# A helical minibinder for a GRAM domain-containing protein

The target, a GRAM domain-containing protein from Bacillota: MGGAYSASLCRGGITGGCLTIQPGGLLFTTQKIQVPRDKRRIFIPFADLRGVGPSRVFGFPAVRLETGAQGWEFVIFRRAAFLRELRSCWLGREISF

The starting binder, 66 residues long: SEERKQILKIMKHFLEVAKQNKHNDKVDFLEKEFEKVAKSDDEEKFQRFLEVMSEFMDELDEEDEE

Here is the predicted structure of the unmutated complex.
């Protein structure tokens, strides 16, 4: 059970919303009516994650998520806490195998 | 420019979030500065404010580490 973190999706533009750590992956949501439907809810399964690390977007603290299909970047509030919790959830699942 | 618009969106969202969390006593100052910068065409002032905002986000991140 993971926390929710305020974030801005950086893909073709900037979309503010919330990035939530769920048991099976990461869920990005936004309540902005003006946002195209494909950016309102984005789920990134842990099974698809190849890499997670800190990055910068225009100098702001961000996280970069690598999947087989594409990379994702989010400017994120409380980045260190997010990365710490994500690593615990992601790696802990694979280890408890 | 398009980059300037994107940067202002990030700043606005961050300031809204910081204000809602009520643990950021510096937010009022930054909101006032944001309003001035958003209306100005002074590029040097914009770049300096961008550094201030980036450092503030880093400072809040460091506080969470403690």
């Amino acid at each position: 059970m993971g926390g929710a973190y305020s974030a801005s999706l950086c893909r073709g533009g900037i979309t503010g919303g919330c990035l939530t750590i769920q048991p099976g992956g990461l869920l990005f949501t936004t309540q902005k009516i003006q946002v195209p439907r494909d950016k309102r809810r984005i789920f990134i399964p842990f099974a698809d994650l190849r890499g997670v690390g800190p990055s910068r977007v225009f100098g702001f603290p961000a996280v970069r998520l690598e999947t087989g299909a594409q990379g994702w970047e989010f400017v994120i509030f409380r980045r260190a806490a997010f990365l710490r919790e994500l690593r615990s959830c992601w790696l802990g699942r694979e280890i408890s195998f | 420019s398009e980059e300037r618009k994107q940067i202002l969106k990030i700043m606005k969202h961050f300031l809204e979030v910081a204000k809602q969390n009520k643990h950021n006593d510096k937010v009022d100052f930054l909101e006032k500065e944001f309003e001035k910068v958003a209306k100005s065409d002074d590029e040097e002032k914009f770049q300096r404010f961008l550094e201030v905002m980036s450092e503030f986000m880093d400072e809040l991140d460091e506080e969470d580490e403690e």

The site on the target includes a hydrophobic surface formed by Ile14, Phe58, Phe60, Pro61, Val75 and Phe77. Around it lie small residues such as Ser6 and Gly16, and the positive charges of Arg56, Arg78, Arg79 and Arg84. The binder meets this site with helices 1 and 3. All structures and binding outcomes here are computer predictions, not measurements.

Each variant is built on, and compared with, the working design, which is the best one so far.

## The two contact helices

The variant M11F/D61S is classified as affinity-reducing in the prediction. Binder Phe11 rests on target Phe60, as the methionine does. Binder Asp61 hydrogen-bonds to the backbone of target Arg79 and Ala80, whereas Ser61 bonds to that of Arg78 and Arg79 and loses touch with Ala80. A carboxylate suits the exposed amides at the start of a helix, so its loss may be the cost, although neither swap is tested alone. Both are dropped.

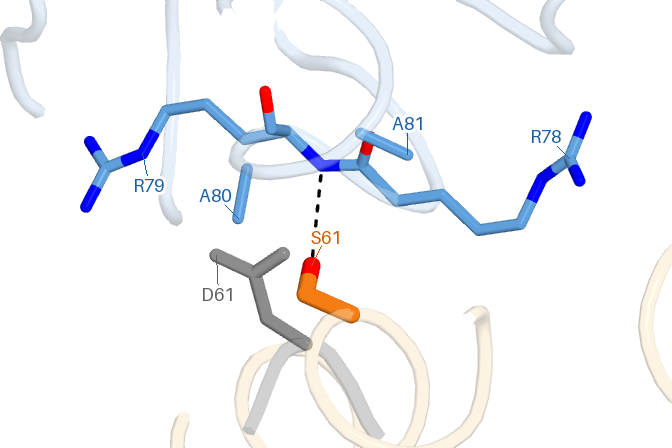
D61S beside target Arg78, Arg79 and Ala80, with the old side chain in gray, the new one in orange and target residues in blue. Throughout, dashed lines are the polar contacts of just the one model drawn; the discussion ignores those that don't recur across predictions.

Swap in L50N/M57L and the binder is predicted to bind about as well as before. Asn50 gives up the leucine's contact with target Phe60 for a hydrogen bond to the backbone of Phe58. Leu57 covers target Phe60 and Pro61 much as methionine does. The gains and losses may cancel, and the working design stays as it is.

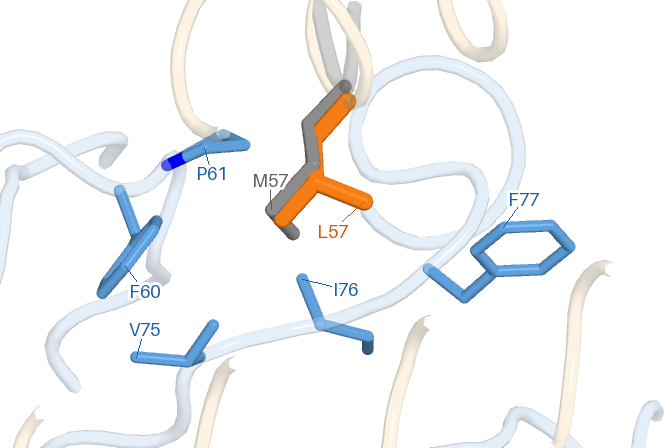
M57L with target Phe60, Pro61 and Phe77.

The computed verdict on H13D/V17L is reduced binding. Binder His13 lies against target Gly16, but Asp13 only grazes Ser8, Gly16 and Lys32. Leu17 keeps the valine's partners, target Ser6 and Phe77, while binder Gln6 and Ile10 lose contact with target Phe58. A flat ring plausibly covers a glycine surface better than a short carboxylate, though the leucine may also contribute. The pair is set aside.

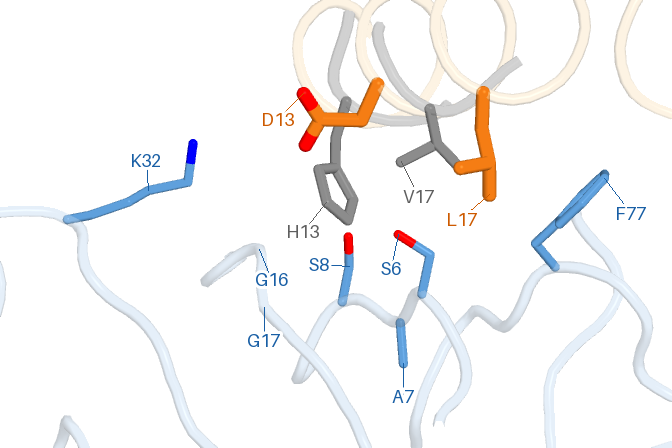
H13D and V17L with target Ser6, Ser8, Gly16, Lys32 and Phe77.

The E3H/I10E/D61R variant may well bind far less tightly, according to the prediction, and is discarded. It yields no reliable bound structure, so only the original contacts can guide us. Binder Glu3 touches target Phe58, and Ile10 sits among target Ile14, Phe58, Phe60 and Val75. Glu10 would bury a charge in that hydrophobic cluster, while Arg61 would bring a positive charge toward the target's arginines. Either could be damaging.

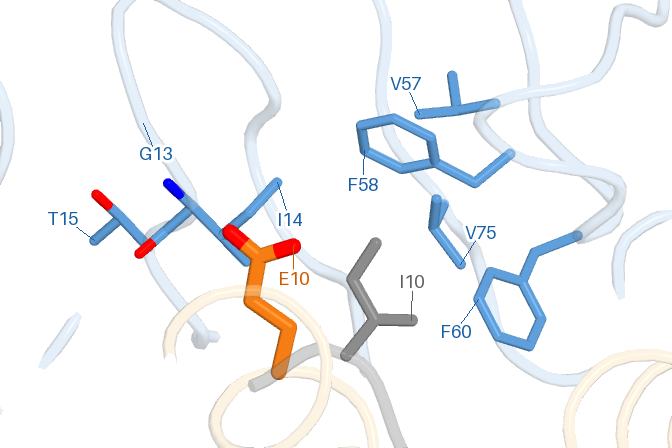
I10E, with the variant laid onto the earlier design's pose, among target Ile14, Phe58, Phe60 and Val75.

For Q6A, the predicted classification is affinity-neutral. Alanine still reaches target Ile14 and Phe58, which suggests that the glutamine's amide adds little. The working design keeps Gln6.

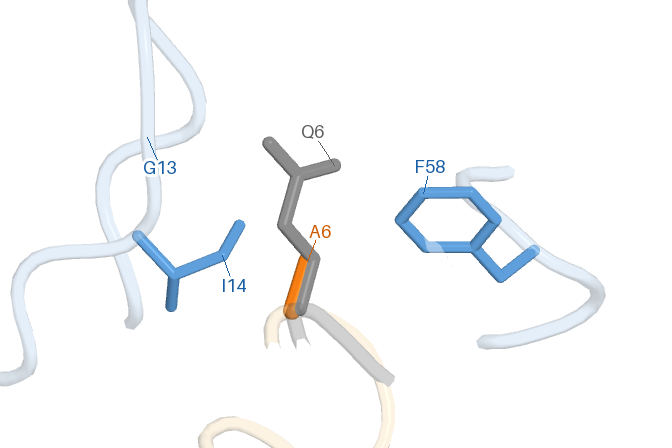
Q6A beside target Gly13, Ile14 and Phe58.

## Around target Phe60 and Phe77

Swap in S54I and the model predicts a stronger binder. Ser54 only skims target Phe58, Gly59 and Phe60, whereas Ile54 settles against Gly59 and Phe60. Glycine leaves room for a neighbor's side chain, and the branched hydrocarbon probably fills that space while covering the adjacent ring. The gain comes even though binder Ile10 loses contact with target Phe58. Ile54 enters the working design.

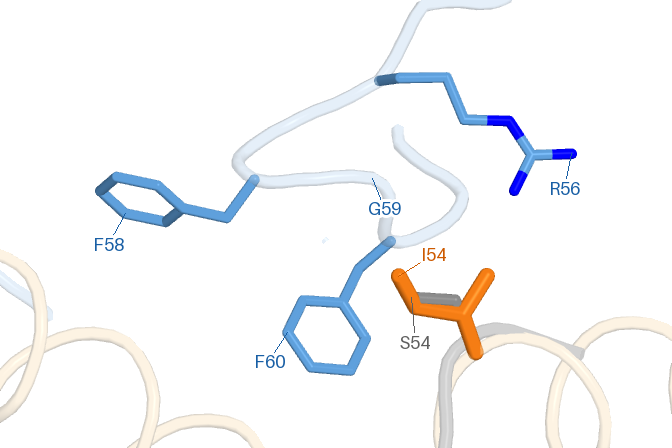
S54I with target Phe58, Gly59 and Phe60.

The verdict on F14I/L50Q/L60V is improved predicted binding, and all three swaps are carried forward. Binder Ile14 and Val60 still touch target Phe77, and binder Ala18 and Phe56 now join them. The smaller side chains may let that ring nestle further between the helices. Gln50 hydrogen-bonds to the backbone of target Phe58, as Asn50 does, but this longer side chain also preserves the contact with Phe60. Binder His13 gains a hydrogen bond to target Ser6. No single swap can be given the credit.

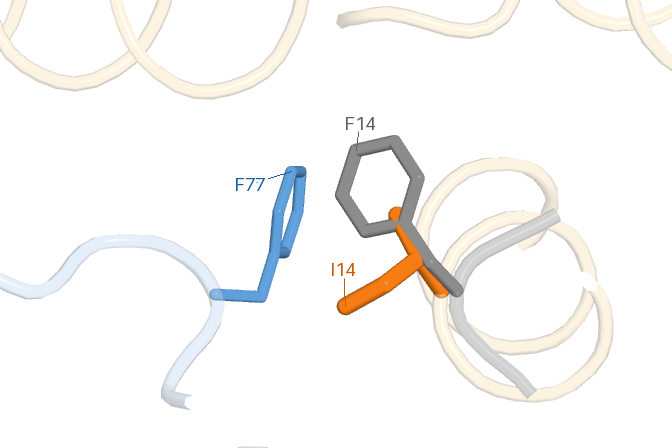
F14I next to target Phe77.

Taken together, the swaps N21Y/E65L may well tighten binding, the model suggests, and both join the working design. Binder Asn21 hardly reaches target Phe77. Tyr21 lies against both Phe77 and Arg78 and hydrogen-bonds to the arginine, a natural role for an aromatic ring with a polar tip. Leu65 offers a nonpolar partner to target Ala80. The glutamate's initial salt bridge to target Arg84 is already absent by this stage, so replacing it probably sacrifices little.

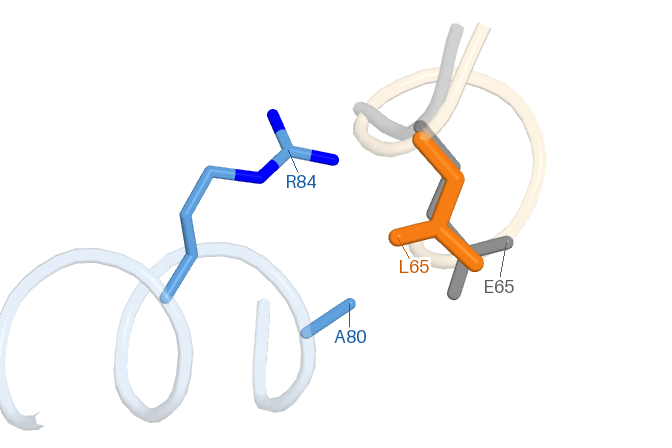
E65L near target Ala80 and Arg84.

A18S/Y21R is classified as affinity-neutral by the model. Ser18 has only a marginal contact with target Phe77, less than the alanine has. Arg21 still lies on that ring, but loses the tyrosine's hydrogen bond and puts a positive charge near target Arg78. These changes look unfavorable, and the contacts do not clearly explain why they are tolerated, although binder Met53 does gain contact with target Phe60. Ala18 and Tyr21 stay.

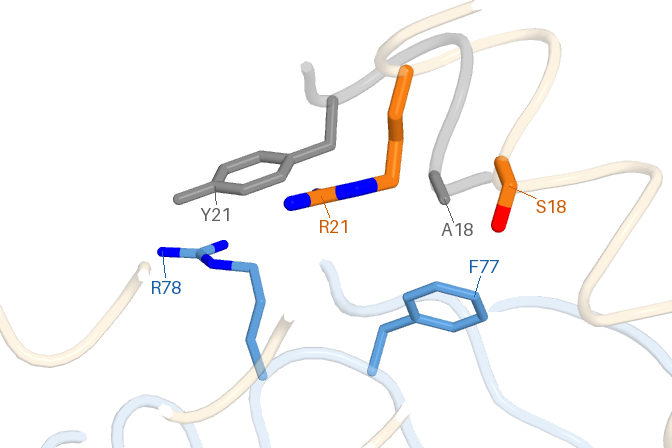
Y21R and A18S with target Phe77 and Arg78.

With I10L/M53I swapped in, the binder is expected to bind much like the working design. Leu10 meets the same target residues as isoleucine: Ile14, Phe58, Phe60 and Val75. Ile53 sits more firmly on target Phe60 than methionine does, but binder His13 and Tyr21 each lose a hydrogen bond. Position 10 appears to accept either aliphatic shape. Neither swap is kept.

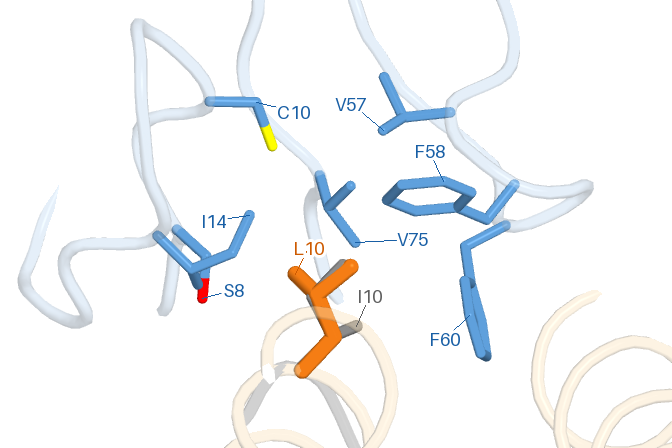
I10L among target Ile14, Phe58, Phe60 and Val75.

The computed verdict on I7V is essentially unchanged binding. Valine is one carbon smaller yet still touches target Phe58 and Phe60, so a compact branched side chain seems sufficient. Ile7 remains in place.

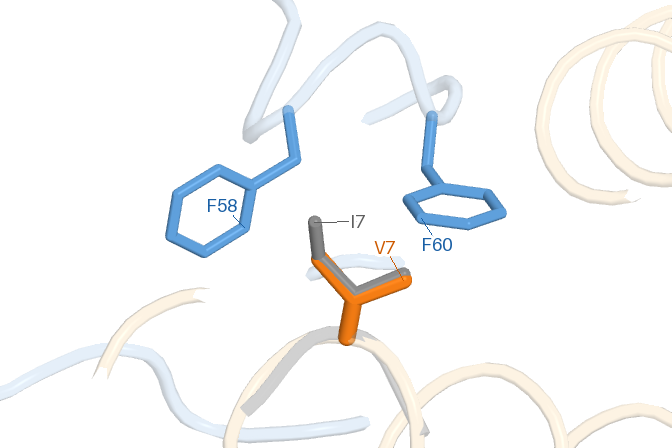
I7V against target Phe58 and Phe60.

The M57R/D58M variant may well bind far more weakly, by the model's estimate, and is rejected. Binder Met57 covers target Phe60 and Pro61. Arg57 leaves Phe60, lying instead on Pro61 and Phe77 and hydrogen-bonding to the backbone of Ile76. Met58 touches target Pro61 but cannot replace the aspartate's salt bridge with Arg56. Binder Ile7 also loses target Phe60. A charge in the hydrophobic center and a lost ion pair are both plausible causes, and the new contacts evidently do not compensate.

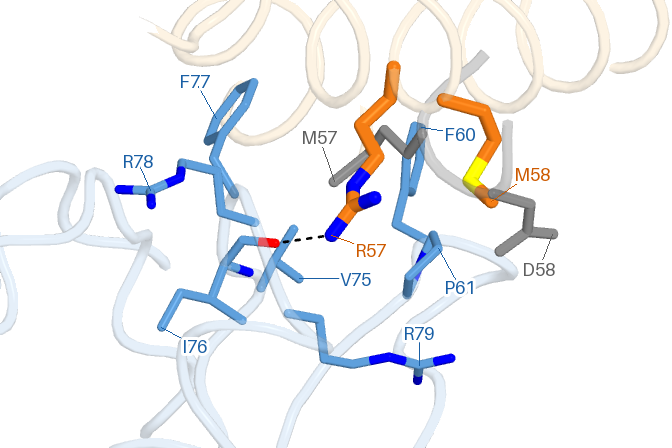
M57R and D58M with target Phe60, Pro61, Ile76 and Phe77.

## Helix 3 and the target's arginines

The predicted classification of I54L/D64S/L65I is strongly affinity-reducing. Leu54 keeps the contacts with target Gly59 and Phe60, so the visible damage lies at the end of the helix. Binder Asp64 forms a salt bridge with target Arg78, touches Ala81 and makes a backbone hydrogen bond with Arg84, while Ser64 merely brushes all three. Ile65 also loses the leucine's hold on target Ala80. The helix end probably comes loose, though an effect of Leu54 cannot be excluded. None of the swaps is adopted.

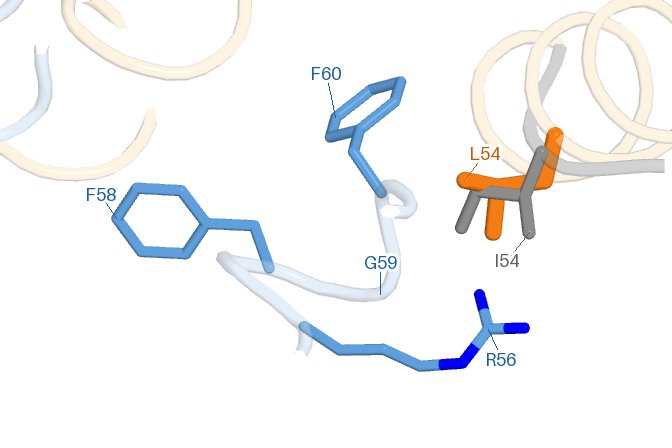
I54L with target Phe58, Gly59 and Phe60.

Swap in D64H alone and the result is a weaker predicted binder. His64 finds no lasting partner on the target, so the salt bridge with Arg78 and the aspartate's other contacts disappear. Binder Phe56 also slips off target Phe77. This single swap supports the inference that a negative charge at position 64 helps anchor helix 3, and Asp64 is retained.

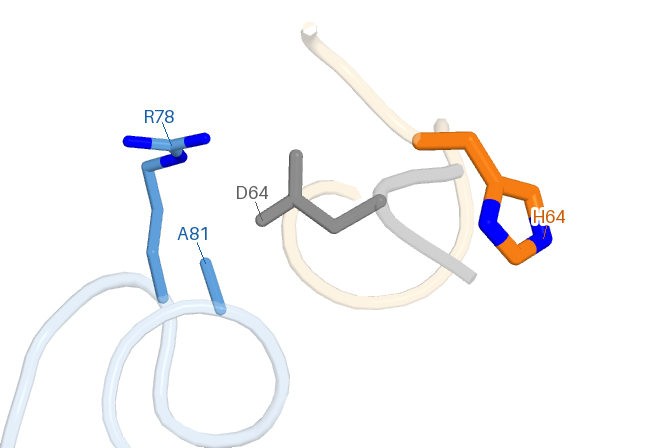
D64H near target Arg78 and Ala81.

## Helix 1 and the outer surface

For E2R/V17E, the computed verdict is improved binding, and the pair is carried forward. Neither glutamate nor arginine at position 2 makes a steady contact with the target. Glu17 touches target Ser6 and Phe77, as valine does, and binder His13 gains contact with target Ala7. Glutamate could lay its methylene groups against the ring while leaving its charge exposed, but the contacts do not establish why the pair helps.

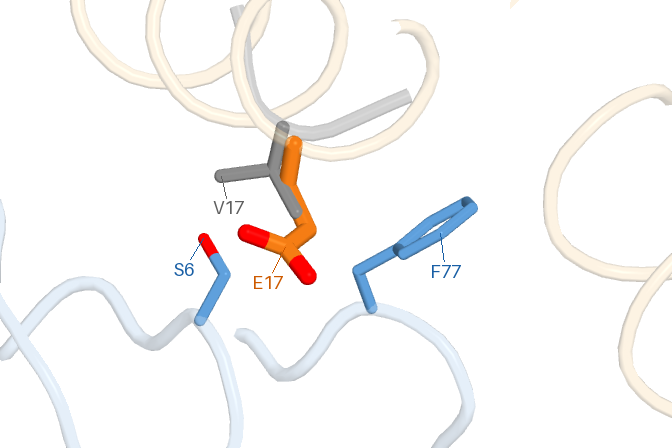
V17E with target Ser6 and Phe77.

Taken alone, the K9S variant may well bind as tightly as the working design, according to the model. Serine keeps the contact with target Ile14, suggesting that the lysine's length and charge matter little there. Lys9 stays.

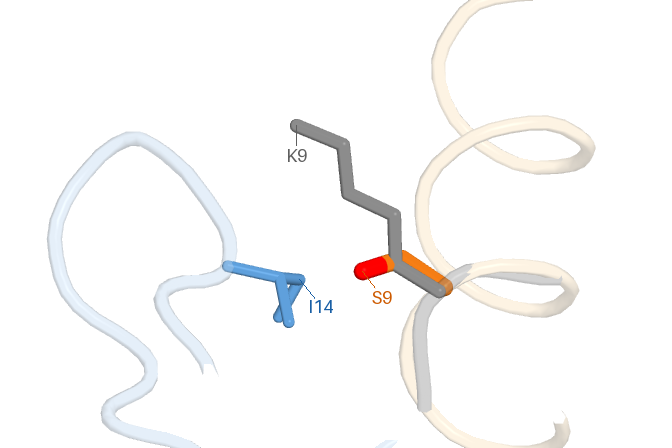
K9S beside target Ile14.

E62A is classed as affinity-neutral in the prediction. Neither side chain has a consistent partner on the target, so there is presumably little to gain or lose. The working design keeps Glu62.

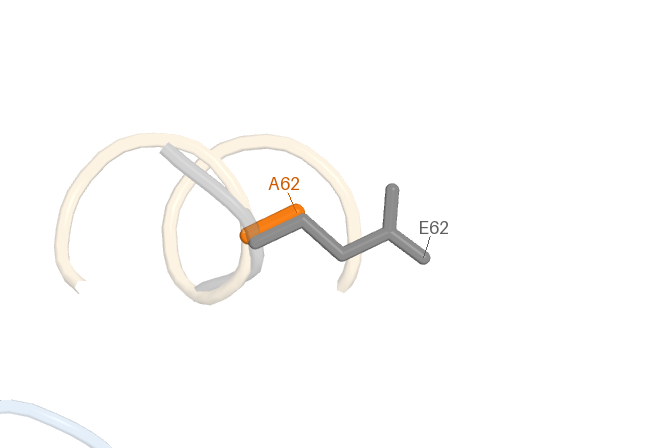
E62A, with no target residue close enough to be drawn.

Swap in I7Y/E17D and the binder is predicted to be much weaker. Tyr7 touches target Phe58 but loses Phe60. The disturbance spreads, as binder Glu3 and Gln6 lose target Phe58 and binder Met57 loses Phe60. Asp17 still meets target Ser6 and Phe77, although its shorter chain holds the charge closer to the helix. Since valine is tolerated at position 7, the tyrosine's bulk is a reasonable suspect, but the aspartate may share the blame. Both swaps are dropped.

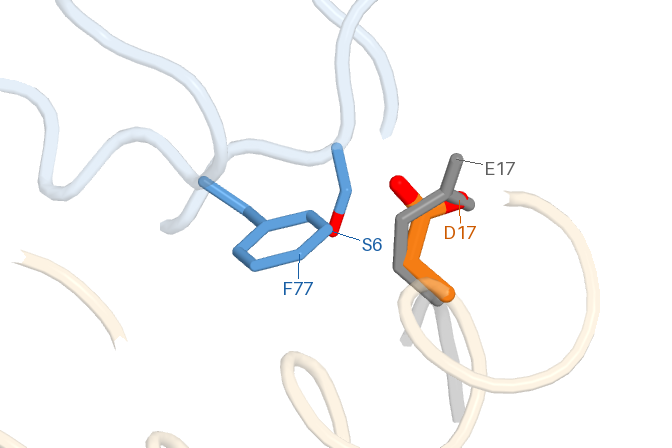
E17D with target Ser6 and Phe77.

## What this target wants from a binder

The best design overall carries E2R/F14I/V17E/N21Y/L50Q/S54I/L60V/E65L. Its predicted binding is far better than that of the starting binder, and its interface is modelled with confidence.

Its sequence: SRERKQILKIMKHILEEAKQYKHNDKVDFLEKEFEKVAKSDDEEKFQRFQEVMIEFMDEVDEEDLE

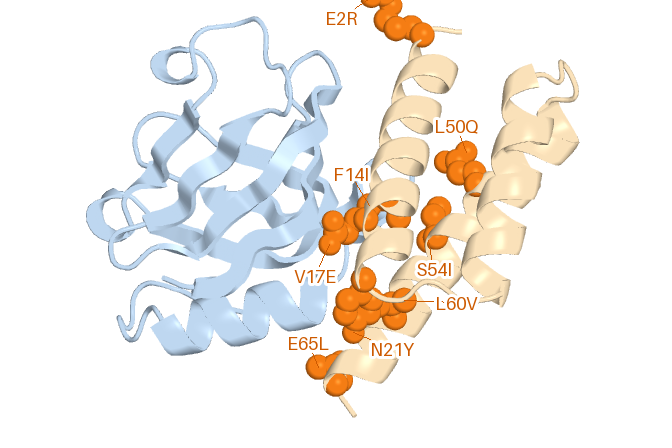
The whole final complex, with the target in pale blue, the binder in pale orange and the side chains that differ from the start as orange spheres.

The predictions favor close hydrophobic cover for the target's phenylalanines. Around target Phe58 and Phe60, this means isoleucine or valine at binder position 7, isoleucine or leucine at 10, methionine or leucine at 57, and isoleucine at 54, the one gain traced to a single swap. Gln50 combines packing with a backbone hydrogen bond. Around target Phe77, the favored combination is binder Ile14, Ala18 and Val60, with Phe56, Glu17 and Tyr21 alongside, although their separate contributions are unresolved.

At the borders, the predictions favor binder His13 against the target strands bearing Ser6 and Gly16, and Leu65 on target Ala80. They also favor three aspartates on helix 3: Asp58 for target Arg56, Asp61 for the backbone of Arg79 and Ala80, and Asp64 for Arg78. Asp64 has the most direct support. Binder positions 6, 9 and 62 tolerate small side chains.

The changes to avoid, judging mostly from combined swaps, are charges at binder positions 10 and 57, a bulky ring at 7, and the loss of His13 or any of the three aspartates.